Biochemist: The target is a CobE/GbiG C-terminal domain-containing protein from Bacillales, possibly just one domain of it: MYITDRLLSEEEKKQWLSNGVLYRPKTIILGIGCNRGTSEEEVEQVIRETLDELSLSFLSVRGIATIDLKKDEEALVSLTQKYGWTFQYYSPEQLNRVPIAHPSETVFKYTGAYGVSEPAAKLAAGTDSLLLTKKKDGNVTISVARVGDAS

The starting design is a 72-residue minibinder: QIYLNEEGEIELGGPPIKSLKEFKKIMKELLKKYGIPISKRFDFSEPYLKISKKVPKEKLLKVAEELDKRLQ

Predicted complex (target, then binder):
């Protein structure tokens, strides 16, 4: 049995999967910021592409973390329901307590937070480190964290 | 949840994990319970564990089922 949130290399596939079991622990938090009304298809496509770039299994996604004003964003609600993901959201005050690489005055003007995807991922995962700090792709901003040891 | 991958192998998805510490603790207890030796590789950066292919699939599936129940 392999127990990993990572995609297997071709060598690992040859050695272990011929009659093995693969267990995907749900360890990955997706910090998501998006424009209002962004489609579920666009959000899912960005998620899948980002996980592939990081060599992470889609089956290891624990959930989505975002800002509280996105708690009713249809695409995020639908995806979390579809896949049985956790859906965690934070106030601008909570997000602003988290140090981030590049605070944005523009994001602050519209949301009250200096960033969304980055600090939301850190809070939900209980960690100060990210597997992906931030990627913007169309209407979606994504950060990726793995759950920490604390909790 | 049980999936078949492109190679036709069994792929399992578990429930949400609160922490790697809790996950590692529960996994160690279950492997001890079923007499499964650990090839050691849990680091702080990623969950990674490899169990011998000599362990019967039925035993591995029982471990995965109990793991999922304890993580809930």
């Amino acid at each position: 049995m392999y127990i990993t949130d990572r995609l297997l290399s071709e060598e690992e596939k040859k050695q272990w999967l011929s009659n093995g079991v693969l267990y995907r622990p749900k360890t990955i938090i997706l910090g998501i910021g998006c424009n209002r009304g962004t489609s579920e298809e666009e959000v899912e496509q960005v998620i899948r592409e980002t996980l592939d770039e990081l060599s992470l299994s889609f089956l290891s996604v624990r959930g989505i973390a975002t800002i509280d004003l996105k708690k009713d964003e249809e695409a995020l609600v639908s995806l979390t329901q579809k896949y049985g993901w956790t859906f965690q959201y934070y106030s601008p005050e909570q997000l602003n307590r988290v140090p981030i690489a590049h605070p944005s005055e523009t994001v602050f003007k519209y949301t009250g937070a200096y960033g969304v995807s980055e600090p939301a991922a850190k809070l939900a995962a209980g960690t100060d480190s990210l597997l992906l700090t931030k990627k913007k792709d169309g209407n979606v901003t994504i950060s990726v964290a793995r759950v920490g040891d604390a909790s | 949840q049980i999936y078949l991958n492109e190679e036709g192998e069994i792929e399992l998805g578990g429930p949400p994990i609160k922490s790697l510490k809790e996950f590692k603790k529960i996994m160690k207890e279950l492997l001890k319970k079923y007499g499964i030796p650990i090839s050691k590789r849990f680091d702080f950066s990623e969950p990674y564990l490899k169990i011998s292919k000599k362990v019967p699939k039925e035993k591995l599936l029982k471990v995965a089922e109990e793991l999922d129940k304890r993580l809930q």

How does it sit?

Structural biologist: The binder's strand, through L49 and I51, pairs with the target's N-terminal strand at I3 and M1. A long binder loop makes backbone hydrogen bonds to target L22, R24 and K26. The first helix meets the target's C-terminal tail, and the second lies over target M1, V21 and Y23. All structures here are predicted, and each outcome comes from comparing computed interfaces, with nothing measured.

Biochemist: What does I17V do in the binder's long loop?

Structural biologist: The modelled interface improves. Valine keeps isoleucine's backbone hydrogen bonds to target K26 and R62 and its packing on P25 and K26, and it adds contact with T27. A slightly smaller branched side chain may settle more easily here. This becomes the baseline.

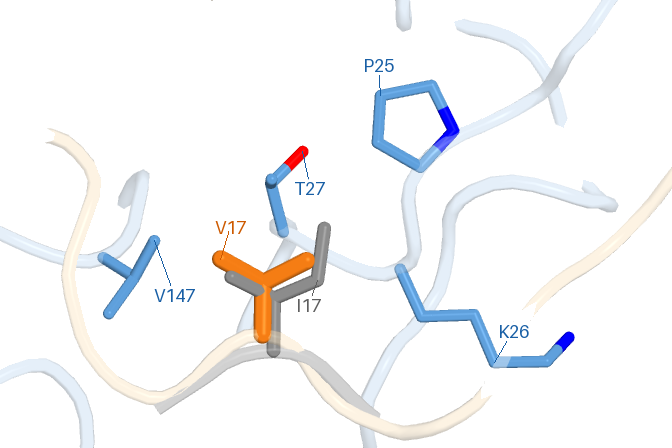
I17V beside target P25, K26, T27 and V147, with the old side chain gray, the new one orange and the target's residues blue. In every panel, a dashed line is a polar contact in that particular model; the description keeps to bonds found in a majority of the models.

Biochemist: And A64L, in the second helix?

Structural biologist: It scores above the baseline. Alanine touches only target Y23, while leucine reaches M1 as well. The larger hydrophobic side chain probably fills space between the two. A64L is carried forward with I17V.

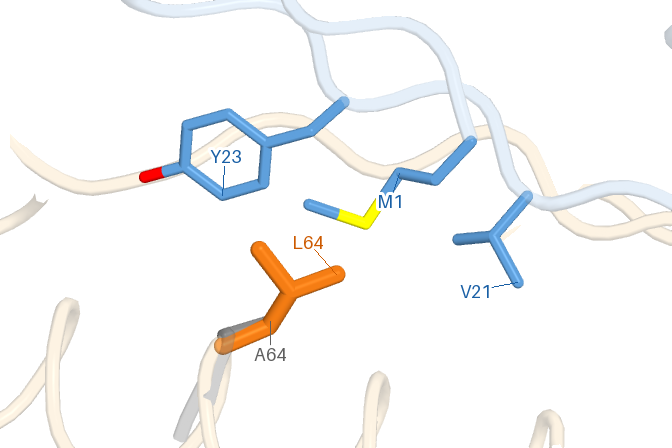
A64L with target M1, V21 and Y23.

Biochemist: How does L20Q fare, in the first helix?

Structural biologist: It ranks far worse. Leucine rests against R146 and V147 in the target's tail. Glutamine keeps the backbone bond to G148, still touches V147 and even hydrogen-bonds to its backbone, but loses R146. I infer that the new bond is poor compensation for putting a polar amide where a hydrophobic side chain fits. Leucine stays.

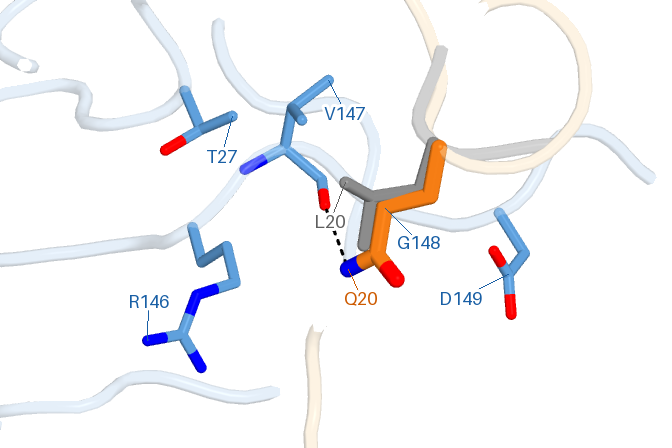
L20Q with target T27 and R146 through D149.

Biochemist: Back in the loop, what about V17A?

Structural biologist: The modelled interface deteriorates sharply, and the prediction no longer places the binder with confidence. In the baseline, valine nestles against target K26, T27 and V147. A lone methyl group is presumably too small to fill that site, although there are no reliable new contacts to inspect. We keep valine.

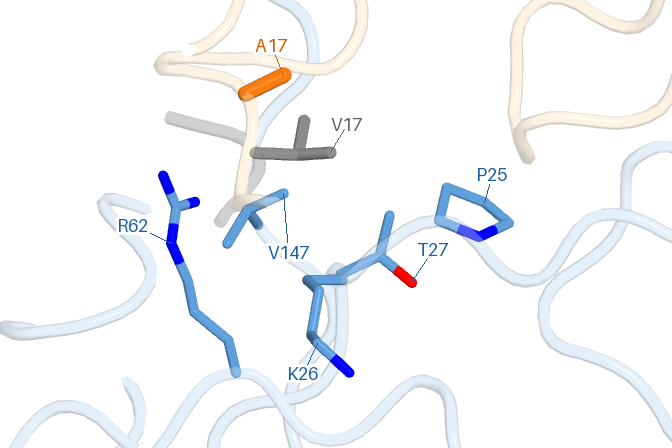
V17A with target P25, K26, T27, R62 and V147.

Biochemist: The next round combines I10S+L12R, earlier in that loop.

Structural biologist: The pair ranks better. Arginine retains leucine's backbone bonds to target L22 and R24 and its contact with Y23, plausibly using the aliphatic part of its side chain. Serine gives up isoleucine's packing on V21 and backbone bond to L22, and only grazes W16. These contacts don't explain the gain, and neither mutation can be credited alone. Both join the baseline.

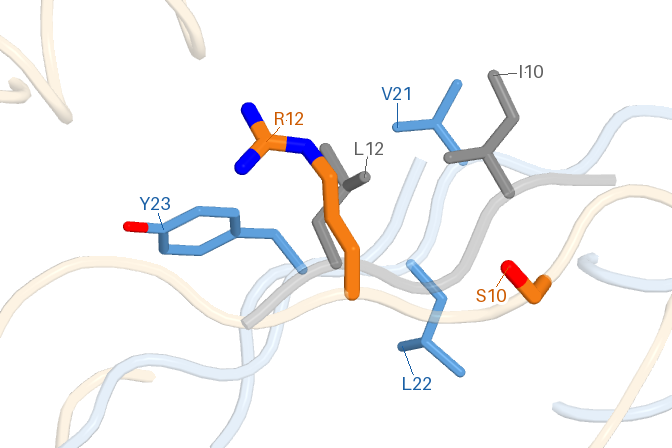
I10S+L12R with target V21, L22 and Y23.

Biochemist: What happens with K50L+L60Q, one in the strand and one in the second helix?

Structural biologist: The modelled interaction gets weaker. At binder position 50, leucine still lies against target Y2 but cannot make lysine's hydrogen bond to Q15. At position 60, glutamine keeps leucine's contact with target M1 and adds a bond to its backbone. This round cannot separate the two effects, and neither mutation is kept.

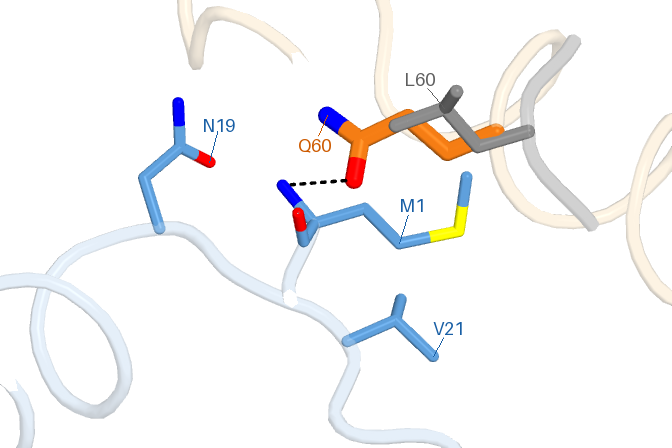
The L60Q site of K50L+L60Q, with target M1, N19 and V21.

Biochemist: And I51G, in the strand?

Structural biologist: That scores far below the baseline. Isoleucine packs against target M1 and pairs with its backbone, whereas glycine has no lasting contact with the target. Binder E46 also loses its salt bridge to target R6. Glycine is flexible and a poor strand former, so it likely loosens the pairing as well as removing the side chain. I51 remains.

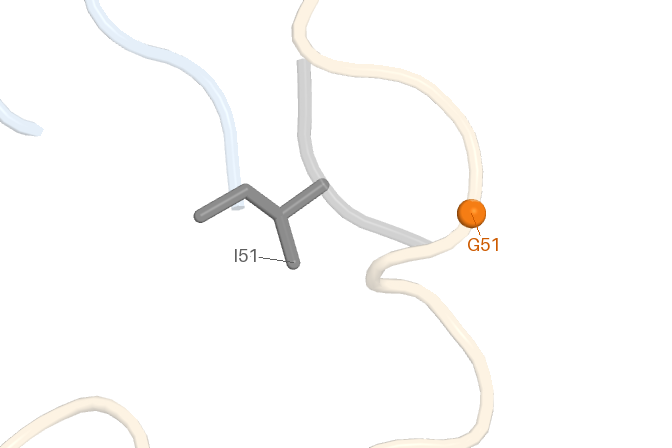
I51G, with the old binder laid onto the new pose and no target residue close enough to be drawn.

Biochemist: What does L60Q do by itself?

Structural biologist: It ranks worse. Glutamine touches target M1, as leucine does, and hydrogen-bonds to the backbones of M1 and V21. Both are nonpolar residues, so leucine probably suits the patch better, and the new bonds may not repay the cost of stripping water from an amide. The baseline is unchanged.

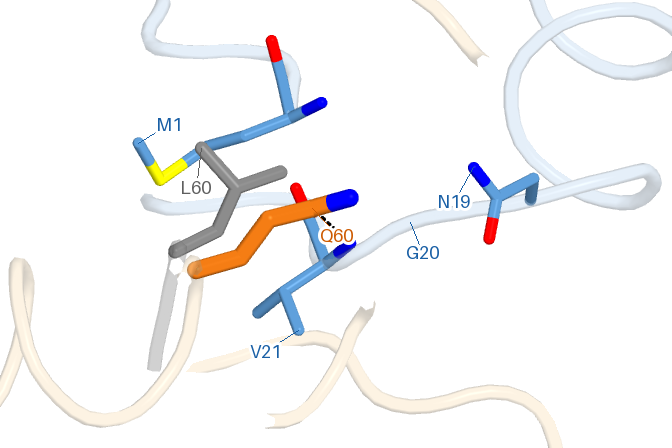
L60Q with target M1, N19, G20 and V21.

Biochemist: And K50L by itself?

Structural biologist: Here too the modelled interface deteriorates. Contact with target Y2 survives, but the hydrogen bond to Q15 goes. Lysine seems to do two jobs, laying its carbon chain on the ring and offering its amino group to the glutamine, and leucine can do only the first. So each half of the earlier pair is unfavorable alone, and K50 stays.

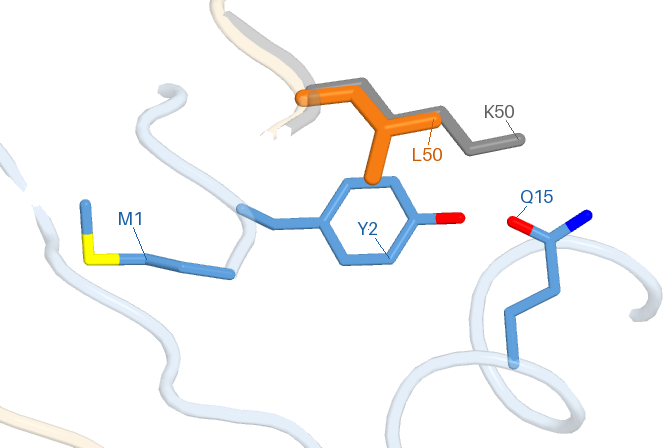
K50L with target M1, Y2 and Q15.

Biochemist: One position along the strand, how does L49P turn out?

Structural biologist: The modelled interaction gets much weaker. Leucine packs on target I3 and pairs with its backbone, while proline merely brushes M1 and I3. Proline has no backbone NH to donate and fits badly within a strand, which likely breaks the pairing. Nearby, binder P47 loses contact with target D5. The mutation is dropped.

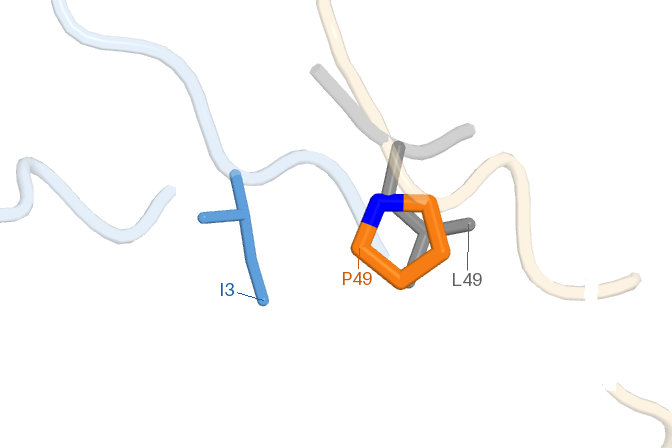
L49P with target I3.

Biochemist: What about V17F in the loop?

Structural biologist: It ranks far worse than the baseline. Phenylalanine touches target P25, K26 and T27 and keeps the bond to R62, but loses valine's backbone bond to K26 and its contact with V147. Binder L20 also comes away from target R146 and V147. The ring looks too bulky. Taken with alanine and isoleucine, this suggests a site sized for about a valine, which we retain.

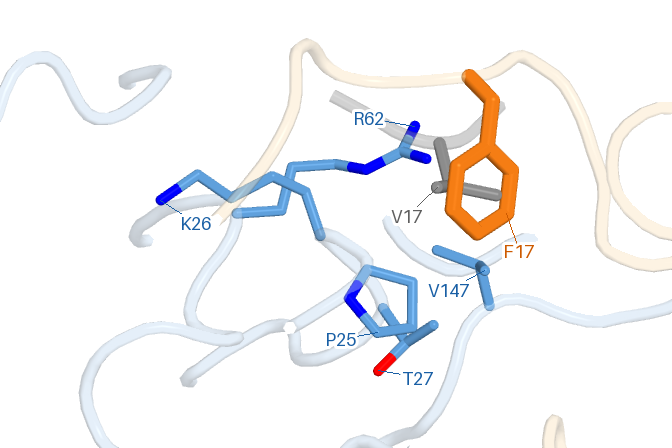
V17F with target P25, K26, T27, R62 and V147.

Biochemist: L20Q comes up again, now with I10S+L12R in place. What is the result?

Structural biologist: It scores below the baseline, though by less than before. Glutamine again hydrogen-bonds to the backbone of target V147 and loses leucine's contact with R146. It now reaches target D149, which binder K21 stops touching. The apparent preference for leucine holds in both backgrounds, so L20 stays.

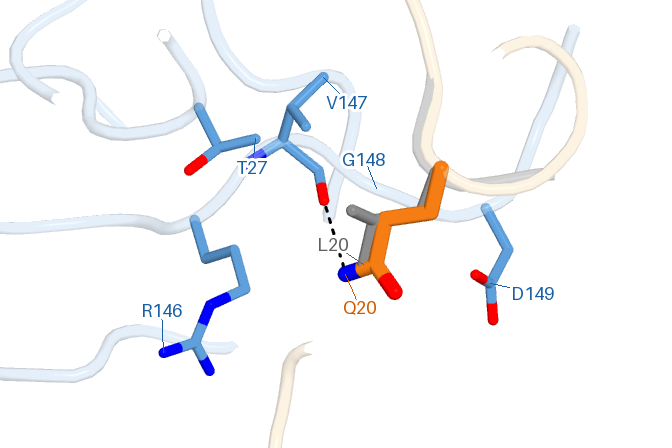
L20Q with target T27, R146, V147, G148 and D149.

Biochemist: And G13I, in the middle of the long loop?

Structural biologist: The ranking is essentially unchanged. Glycine only skims target Y23 and R24, whereas isoleucine packs against K26 and L59. Meanwhile, binder L20 loses contact with target R146. Gains and losses may cancel, so there seems to be room for a side chain here without a clear benefit. The baseline keeps glycine.

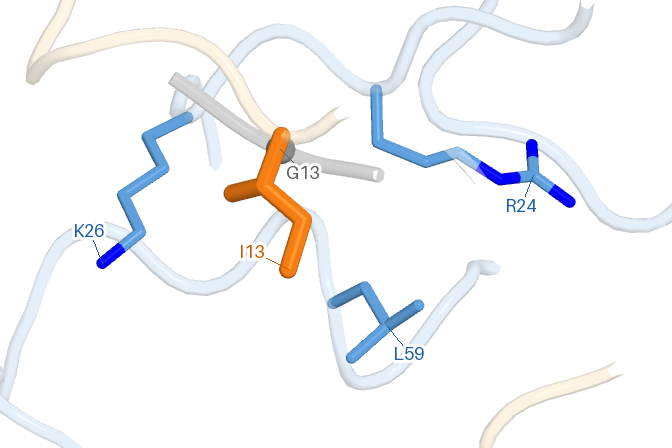
G13I with target R24, K26 and L59.

Biochemist: What do L49P+I51G do together?

Structural biologist: The modelled interface deteriorates greatly, as it does with each alone. The backbone bonds and packing to target I3 and M1 disappear, and neither new residue holds a stable contact. The salt bridge from binder E46 to target R6 goes too. The strand pairing appears to come undone, and neither mutation is adopted.

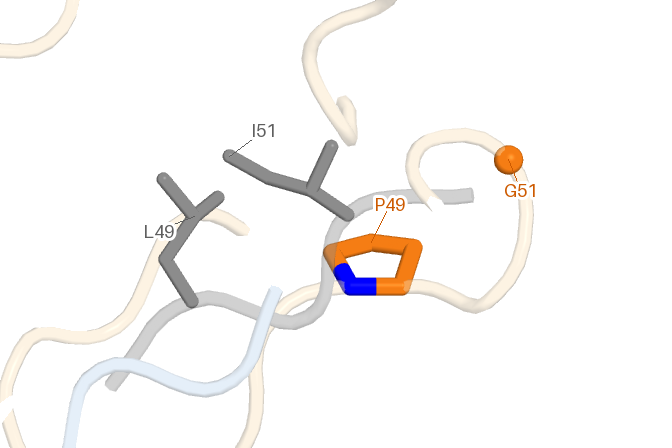
L49P+I51G, with the old binder laid onto the new pose and no target residue near enough to be drawn.

Biochemist: How about L20Q+D43S?

Structural biologist: That ranks worse. Binder position 43, in a loop, makes no persistent target contact as either aspartate or serine. Glutamine at 20 keeps all of leucine's partners this time, including target R146, and adds D149 and the bond to V147's backbone. So losing R146 cannot be the whole explanation for L20Q, and its polarity seems the likelier problem. D43S brings no rescue, and both are set aside.

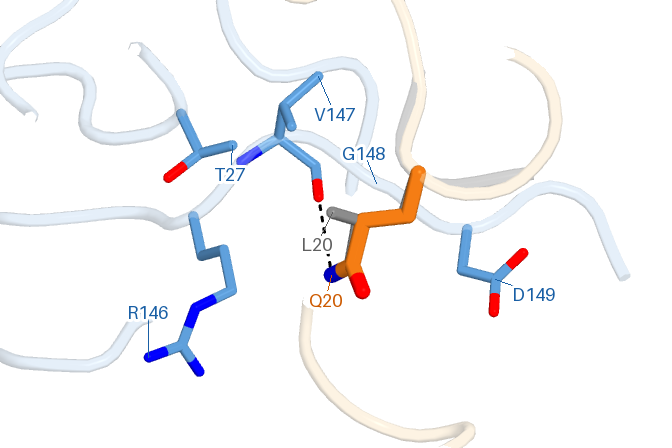
The L20Q site of L20Q+D43S, with target T27 and R146 through D149.

Biochemist: And L20Q+L67I?

Structural biologist: The modelled interaction is weaker than the baseline's. In the second helix, isoleucine rests on target Y23 just as leucine does. Glutamine makes the same contacts as in the previous round, while binder V17 loses touch with target V147. The result resembles L20Q alone, so it says little about L67I. Neither is carried forward.

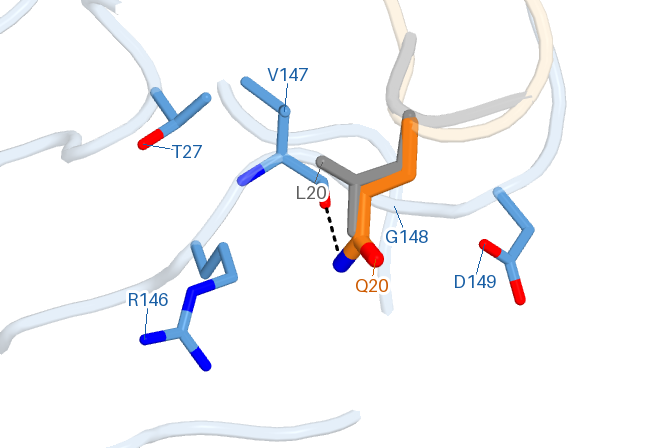
The L20Q site of L20Q+L67I, with target T27 and R146 through D149.

Biochemist: Which design comes out best overall?

Structural biologist: The one carrying I10S+L12R+I17V+A64L, which ranks far better than the start and has a confidently predicted interface: QIYLNEEGESERGGPPVKSLKEFKKIMKELLKKYGIPISKRFDFSEPYLKISKKVPKEKLLKVLEELDKRLQ

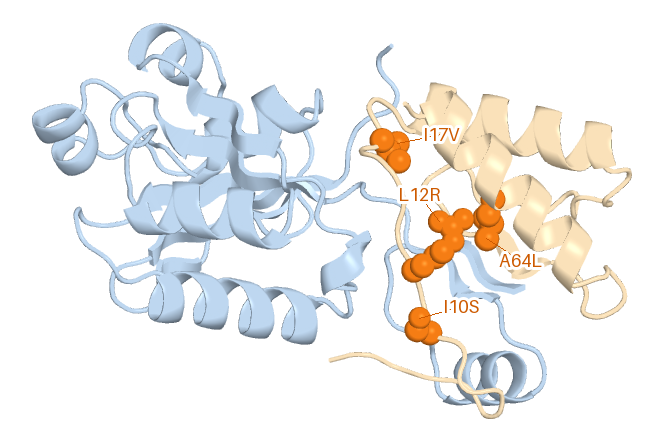
The whole final complex, with the target pale blue, the binder pale orange and the side chains that differ from the start as orange spheres.

Biochemist: So what does this target want from a binder?

Structural biologist: The predictions favor an intact strand against the target's N-terminus, with hydrophobic L49 and I51 on target I3 and M1. Between them, K50 both packs on target Y2 and hydrogen-bonds to Q15. The binder's loop does best with valine at 17, beside target K26, T27 and V147, and accommodates S10 with R12 while keeping backbone bonds to target L22 and R24. In the helices, leucine is preferred at 20 against the target's tail, at 60 on target M1 and at 64 near target Y23.

The predictions disfavor proline at binder position 49, glycine at 51, leucine at 50, and side chains as small as alanine or as large as phenylalanine at 17. They also argue against glutamine at 20 or 60, even though it adds hydrogen bonds at both.